User: The target is a thioredoxin-dependent peroxiredoxin from a Chloroflexota bacterium: MQTLKVGDPAPEFTLPDENGNPVSLADFRGKRIVLFFYPRDNTPGCTAQACGFRDEFAVIQDKNAVVLGVSGQGAKSHQSFKAKHSLPFPLLSDEDHSVSVKYGVWGEKRFMGRLITNRSHFVIGPDGKLEDVQVGVSPGDSVKLAVSTIRGQTKVSG

The starting nanobody, numbered sequentially, is: EVQLQASGGGLVQAGGSLRLSCAASGSGLEIIYRAWYRQSPGKERELVAKSFGLSTNYADSVKGRFTISNDAAKNTVDLQMNSLKPEDTAVYYCNAQVSDPFSDTDEAYDVWGQGTQVTVSS

The two are predicted to dock like this:
């Protein structure tokens, strides 16, 4: 099981988006990326995480950053999920979980005896190096921590 | 099973402050939202504050006085209550909306902690 750390190069990948078009990590050099992994389309937790990133999308774009979601489901499931919740970012299909294994979010976590994606996000800098690594994170905490990293600031208690 | 434990209630004079804390424990279910509710005698339970990510939602009666915050490392959600009024006297309940991360349904349900009494004297 690979354990990624802040400062490591993000593993490269090419995955199809919801329209079948190839999306490569290298396509986004010069931009910051929020790459999040989730167990399944349309479940309450995955919906909450994806919608949370949608609701913060304008802030993320203002910082020259993009959002990419990854699950093991195919393009049709992703199209439906994206349309239902007006998600403004690509959903990538990792049907064999090969990319999820590279990121260390597939292969250990189980529910009812079946393997399940470990909910996570990775913030990847413009140079391709990891800036935030959160594996086993709740939907709400994922959105909060990723956006805090994008903003590049520590929150000040009021 | 997710379990919630609330603490921090008590007796305080009007204008004072209290901080409530809610710790979550357990496994198998995923916490989606966390919230604080309260119930005064003879009234229905009402939402006080709800938190998800960077979004917060407050009852109008507490805006500007109460602050909800999450601590992911401690798995807690706190309610800082300032400028307390006698009308804030209630039993305060922490709440979490949870779901099965592997379910084929989109159903989520509420888990409730035991209440903690907050009494504000005039």
């Amino acid at each position: 099981m690979q354990t990624l750390k802040v400062g490591d190069p993000a593993p490269e990948f090419t995955l199809p988006d919801e329209n079948g078009n190839p999306v490569s990590l290298a396509d986004f050099r010069g931009k910051r990326i929020v790459l999040f992994f989730y167990p399944r389309d349309n479940t309450p937790g995955c919906t909450a995480q994806a919608c949370g990133f949608r609701d913060e999308f304008a802030v993320i774009q203002d910082k020259n950053a993009v959002v990419l979601g990854v699950s093991g489901q195919g393009a049709k499931s992703h199209q439906s999920f994206k349309a239902k919740h007006s998600l403004p970012f690509p959903l990538l299909s990792d049907e064999d979980h090969s990319v999820s294994v590279k990121y260390g979010v597939w292969g250990e976590k189980r529910f009812m005896g079946r393997l399940i994606t470990n909910r996570s996000h990775f913030v990847i800098g413009p140079d391709g190096k990891l800036e935030d690594v959160q594996v086993g994170v709740s939907p709400g905490d994922s959105v909060k921590l990723a956006v805090s990293t994008i903003r590049g600031q520590t929150k000040v208690s009021g | 099973e997710v379990q919630l434990q609330a603490s921090g209630g008590g007796l305080v004079q009007a204008g004072g402050s209290l901080r409530l804390s809610c710790a979550a424990s357990g496994s198998g279910l995923e916490i989606i939202y966390r919230a604080w509710y309260r119930q005064s005698p003879g009234k229905e339970r009402e939402l006080v504050a709800k938190s998800f990510g960077l979004s917060t939602n407050y009852a109008d009666s507490v805006k500007g006085r109460f602050t909800i915050s999450n601590d992911a490392a401690k798995n807690t959600v706190d309610l800082q209550m300032n400028s307390l009024k006698p009308e804030d006297t209630a039993v305060y309940y922490c709440n979490a909306q949870v779901s099965d991360p592997f379910s084929d349904t989109d159903e989520a349900y509420d888990v409730w902690g035991q209440g903690t009494q907050v009494t504000v004297s005039s």

Expert: All structures and binding outcomes here are predicted from modelled interfaces, not measured.

User: Claim: Glu30→Gly in the nanobody's CDR1 improves binding. Agree or disagree?

Expert: Disagree; predicted binding is worse. Neither version docks convincingly, so contacts can't say why.

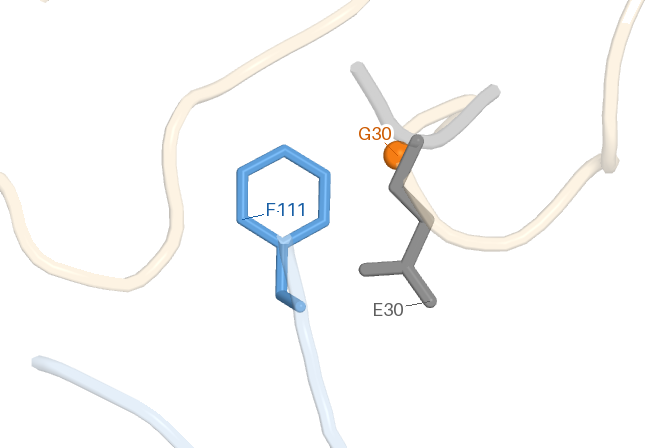
Glu30→Gly near target Phe111, with the old binder overlaid on the new pose (old side chains gray, new orange, target blue). These views use one predicted model apiece and draw its polar contacts as dashes; the discussion ignores those that don't recur across predictions.

User: Does Glu30→Lys favour complex formation?

Expert: It is predicted to disfavour it. With the charge reversed, there is still no reliable pose to interpret.

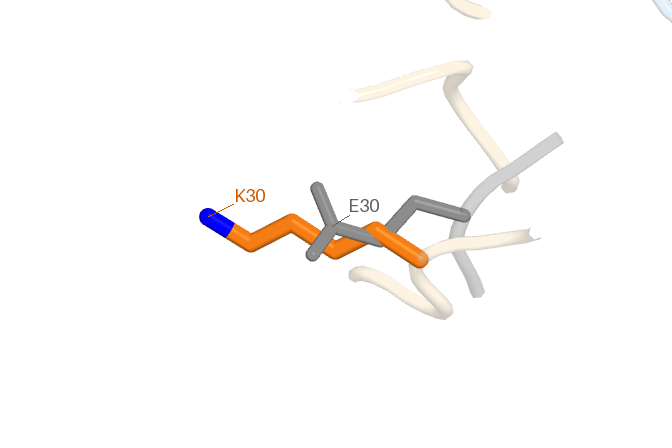
Glu30→Lys, with the old binder overlaid on the new pose and no target residue close enough to draw.

User: Glu30→Asp: keep or toss?

Expert: Keep; predicted binding improves, making this the incumbent. A defined pose emerges, with Asp30 resting against target Gly45 and forming a salt bridge to target Arg119. Glutamate has the same charge, so aspartate's shorter reach probably matters.

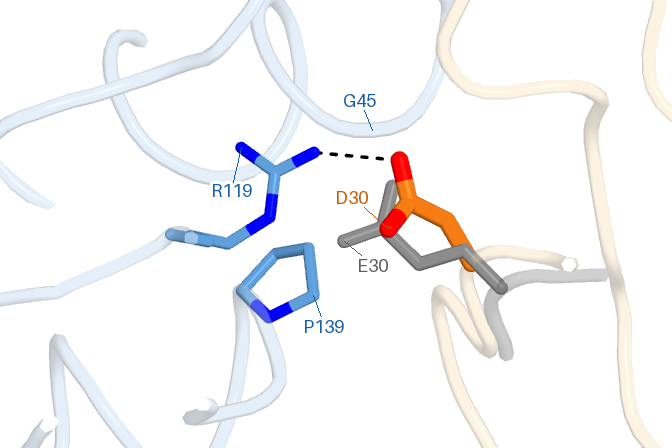
Glu30→Asp with target Gly45, Arg119 and Pro139.

User: Claim: Phe52→Tyr in CDR2, with Ser99→Val and Thr105→Val in CDR3, beats the incumbent. Agree?

Expert: Disagree; predicted binding is far worse, and the pose becomes uncertain. In the incumbent, Phe52 lies against target Ala48, Pro139 and Gly140. Ser99 meets target Pro44 and hydrogen-bonds to Gly45's backbone, while Thr105 grazes target Asn42 and Pro44. A hydroxyl may suit Phe52's nonpolar patch poorly, but no swap is isolated.

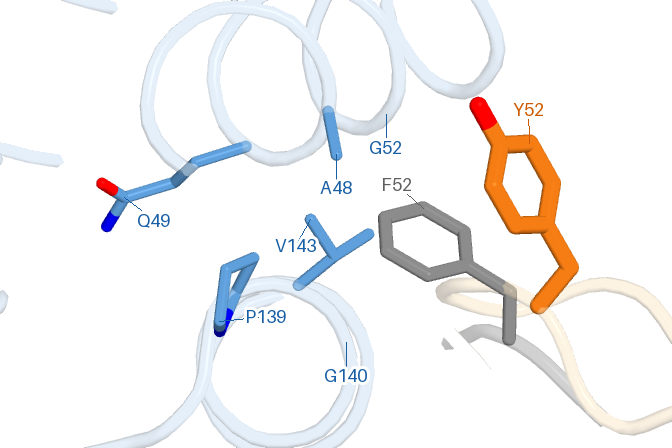
Phe52→Tyr overlaid on the earlier pose, with target Ala48, Pro139 and Gly140.

User: Is the complex favoured by Leu29→Tyr in CDR1 plus Gly53→Ala in CDR2?

Expert: Strongly favoured in the prediction, so this becomes the incumbent. Tyr29 touches target Phe111 as leucine did, now pairing aromatic rings. Gly53 only brushed the target helix at Gly140, Val143 and Lys144, whereas alanine's methyl sits against Gly140 and Val143. Either swap could be responsible.

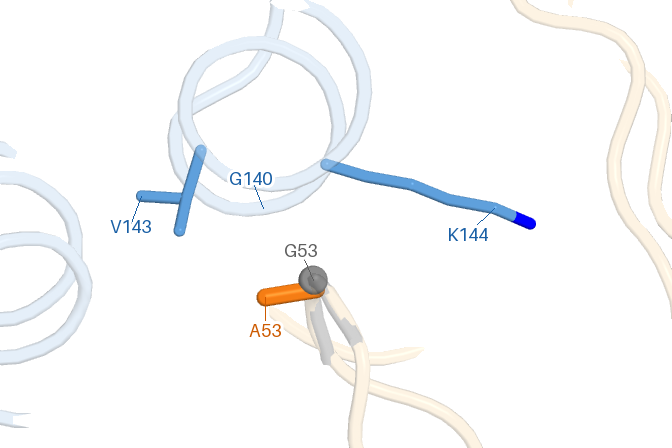
Gly53→Ala with target Gly140, Val143 and Lys144.

User: Asp30→Met with Pro101→Lys in CDR3: keep or toss?

Expert: Toss; predicted binding worsens sharply. Met30 trades the Arg119 salt bridge for contact with target Ser138 and Pro139. Pro101 nestled against target Phe111 and Ile116, but lysine merely skims target Lys109. The nanobody shifts: its Ser103 reaches Phe111, but Tyr29 leaves that ring, Ile32 leaves Gly45, and framework Asn70 loses its hydrogen bond to target Asp141. Both swaps plausibly remove anchors.

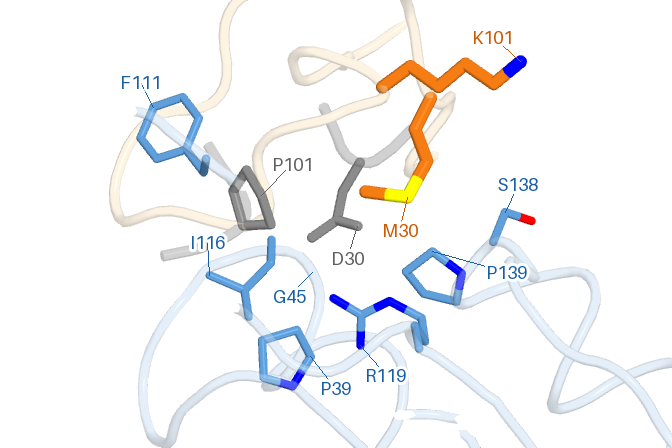
Asp30→Met and Pro101→Lys with target Phe111, Ile116, Arg119 and Pro139.

User: Claim: Asp30→Glu, Phe52→Trp and CDR3's Asp106→Ile make a better binder. Agree?

Expert: Disagree; this candidate is predicted to bind far worse and has no dependable pose. Asp106 only grazed target Asn42 and Pro44, so the likelier causes are lengthening Arg119's partner or crowding Phe52's patch.

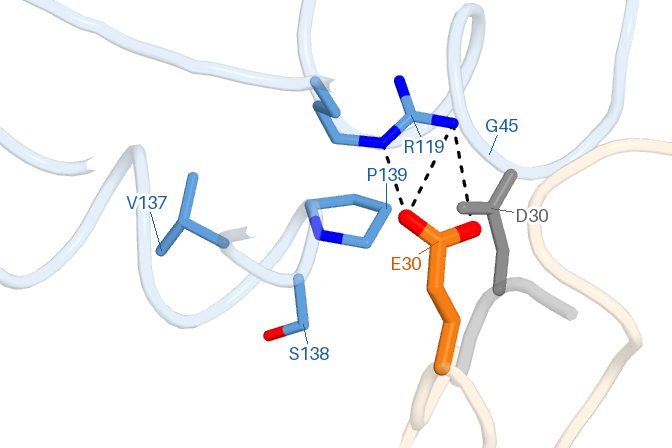
Asp30→Glu with target Gly45, Arg119 and Pro139.

User: Do Asp30→Val, neighbouring Ile31→Val and CDR3's Asp104→Glu favour the complex?

Expert: They heavily disfavour it in the model. Val30 touches target Pro139 but cannot pair with Arg119, and position 31 stays marginal. Binder Tyr29 and Ile32 lose their contacts, and Asn70 its hydrogen bond to target Lys144. Glu104 turns a faint contact with target Arg40 into a salt bridge, which apparently cannot compensate.

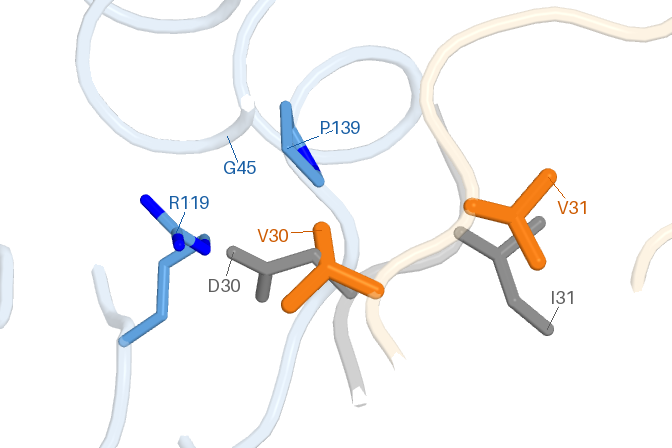
Asp30→Val and Ile31→Val with target Gly45, Arg119 and Pro139.

User: Gly28→Pro and Tyr29→Ile, both in CDR1: keep or toss?

Expert: Toss; expected binding falls steeply. Pro28, like glycine, only skirts the target's Phe111 loop. Ile29 loses tyrosine's hold on Phe111, although binder Phe102 now reaches that ring. The lost aromatic contact or proline's backbone restriction could be to blame.

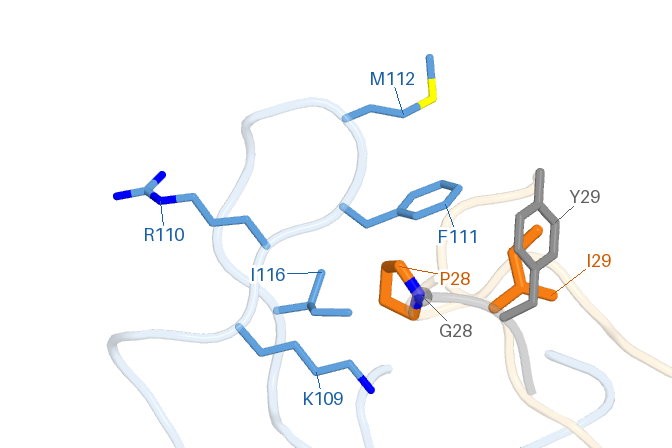
Gly28→Pro and Tyr29→Ile with target Lys109, Arg110 and Phe111.

User: Claim: Ala108→Leu in CDR3 outdoes the incumbent. Agree?

Expert: Agree; it is predicted to bind better and takes over. Both residues touch target Pro44, but leucine offers that ring more nonpolar surface. The gain may also be indirect, since binder Phe102 picks up Phe111 while Ile32 leaves Pro44 and Gly45.

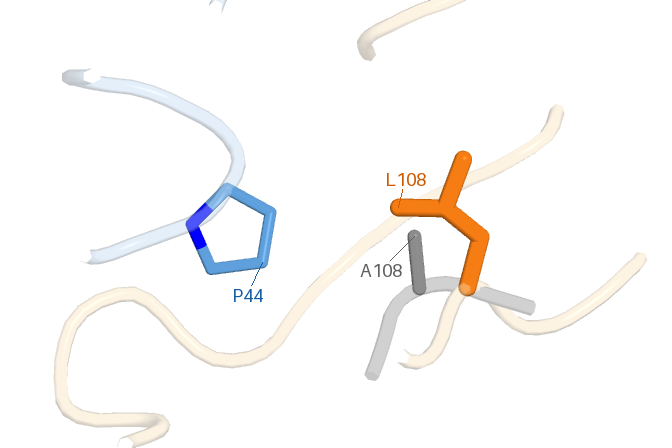
Ala108→Leu with target Pro44.

User: Is complex formation favoured by Ser99→Ala?

Expert: It is essentially unaffected in the prediction, so the incumbent stays. Alanine touches target Pro44 as serine does, though binder Leu108 slips off it. The hydroxyl seems dispensable here.

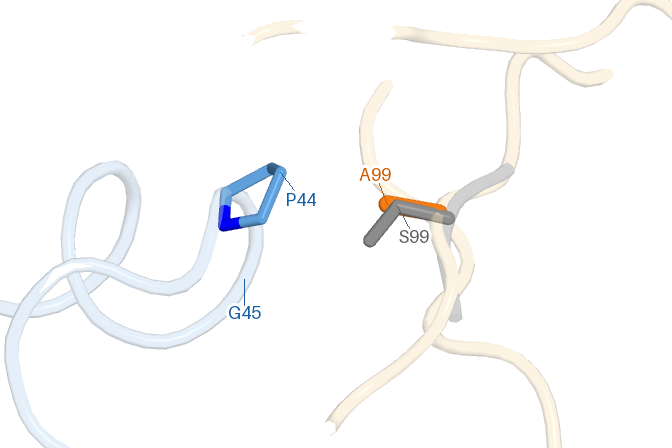
Ser99→Ala with target Pro44 and Gly45.

User: Ser99→Asn with Phe102→Leu in CDR3: keep or toss?

Expert: Toss; predicted binding worsens. Asn99 still meets target Pro44. Phe102 lay against target Arg40, Phe111, Arg114 and Ile116; leucine retains Arg40 and Ile116 and hydrogen-bonds to Arg40 through its backbone. Binder Asp104 gains a salt bridge to Arg40, but Asp30 loses Gly45. The larger Asn99 may fit poorly, though the swaps aren't separated.

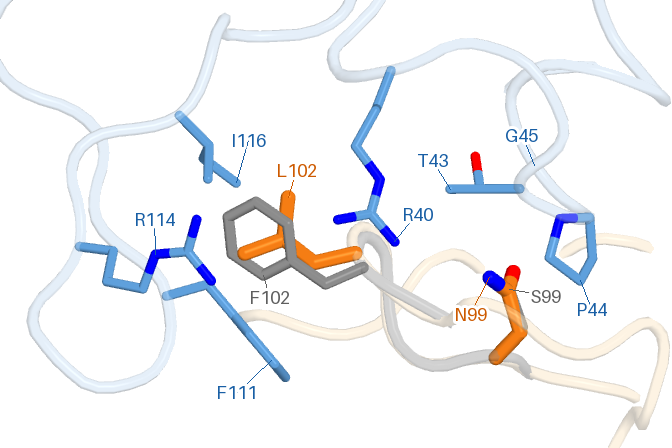
Ser99→Asn and Phe102→Leu with target Arg40, Pro44, Phe111 and Ile116.

User: Claim: Leu108→Glu binds better. Agree?

Expert: Disagree; modelled binding is far worse, even though binder Asp104 gains the Arg40 salt bridge. Glutamate still touches target Pro44, but a charge probably sits badly against that nonpolar ring, which alanine and leucine both tolerate.

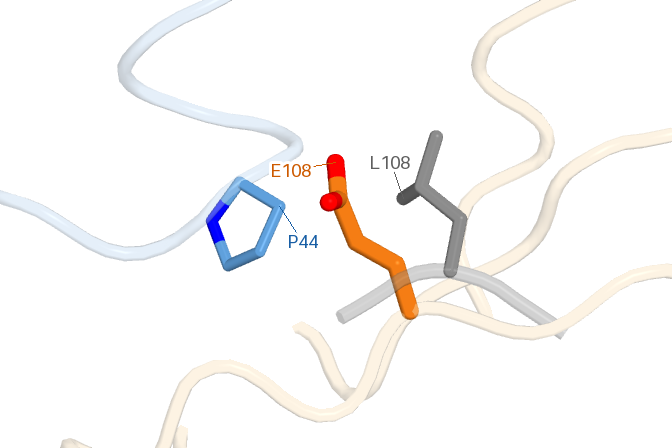
Leu108→Glu with target Pro44.

User: Do Ser99→Arg and Phe102→Trp favour the complex?

Expert: They are predicted to disfavour it greatly, leaving no credible pose. Both add bulk at existing contacts, beside target Pro44 and around target Phe111 and Ile116, so crowding at either is plausible.

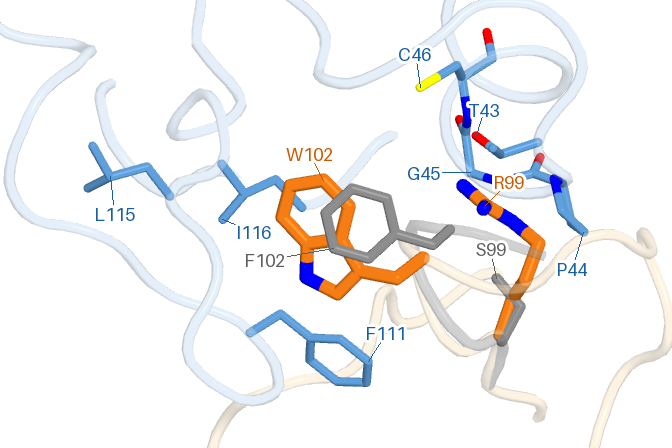
Ser99→Arg and Phe102→Trp overlaid on the earlier pose, with target Pro44, Gly45, Phe111 and Ile116.

User: Ala53→Pro: keep or toss?

Expert: Toss; predicted binding drops sharply, and docking becomes uncertain. Alanine fits against target Gly140 and Val143. Proline's ring may crowd that helix or distort CDR2.

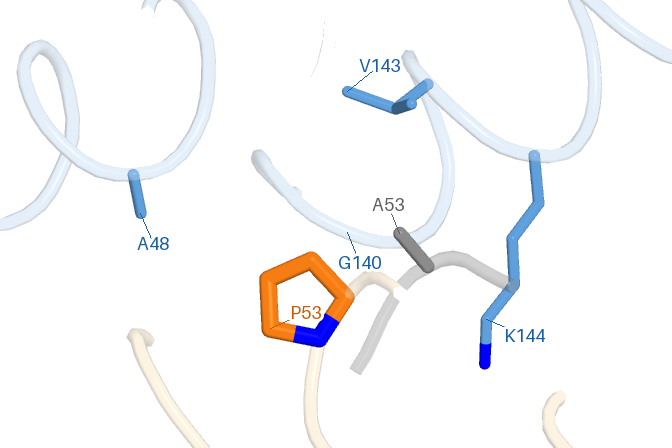
Ala53→Pro with target Ala48, Gly140, Val143 and Lys144.

User: Claim: Asp100→Pro, Phe102→Leu and Tyr109→Asp, all in CDR3, beat the incumbent. Agree?

Expert: Agree; predicted binding improves, and these swaps carry forward. Pro100 replaces a charge beside target Phe111 with a nonpolar ring and may stiffen the loop. Leu102 again gives up Phe111 and Arg114, keeps Arg40 and Ile116, and gains the backbone hydrogen bond. Arg40 also gains a hydrogen bond from binder Ser103's backbone and a salt bridge from Asp104. Binder position 109 has no lasting contact either way. No swap earns sole credit, particularly as Leu102 also appears in a losing candidate.

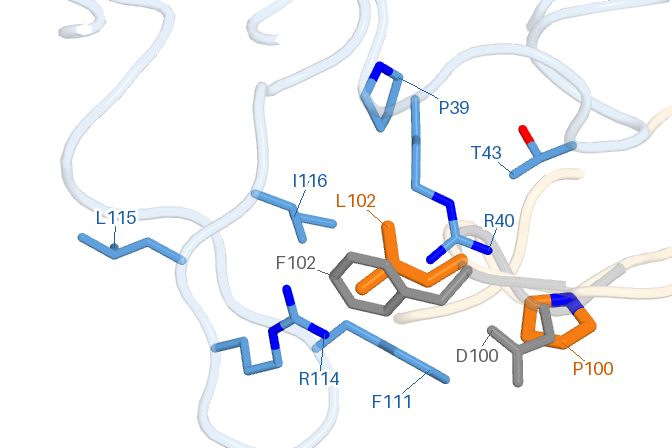
Asp100→Pro and Phe102→Leu with target Arg40, Phe111, Arg114 and Ile116.

User: Which design is best overall?

Expert: That last candidate, which has a confident modelled interface and far better predicted binding than the start. It carries Leu29→Tyr, Glu30→Asp, Gly53→Ala, Asp100→Pro, Phe102→Leu, Ala108→Leu and Tyr109→Asp: EVQLQASGGGLVQAGGSLRLSCAASGSGYDIIYRAWYRQSPGKERELVAKSFALSTNYADSVKGRFTISNDAAKNTVDLQMNSLKPEDTAVYYCNAQVSPPLSDTDELDDVWGQGTQVTVSS

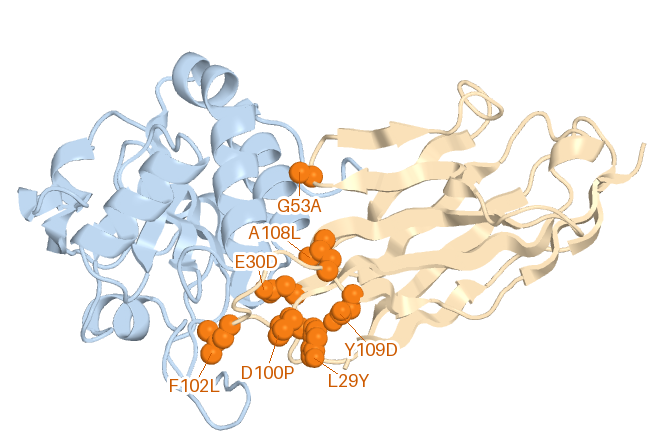
The final complex, with the target pale blue, the binder pale orange and changed side chains as orange spheres.

User: What does this target want from a binder?

Expert: The predictions favour a short acid at binder position 30, paired with target Arg119, and ring-shaped side chains around target Phe111, supplied by Tyr29, Pro100 and Pro101. Target Pro44 suits a small residue at binder 99 and a nonpolar one, preferably leucine, at 108.

Against the target's helices, the favoured design places Phe52 by Ala48, Pro139 and Gly140, Ala53 by Gly140 and Val143, and Leu54 by Glu56, Lys144 and Val147. Framework Asn70 hydrogen-bonds to target Asp141 and Lys144. Target Arg40 is held by the backbone of Leu102 and Ser103 and by Asp104, though a salt bridge there doesn't guarantee improvement.

The predictions argue against replacing Asp30, putting proline at 53 or placing an acid at 108. Larger residues at 52, 99 and 102 also look risky, but that evidence comes only from combined swaps.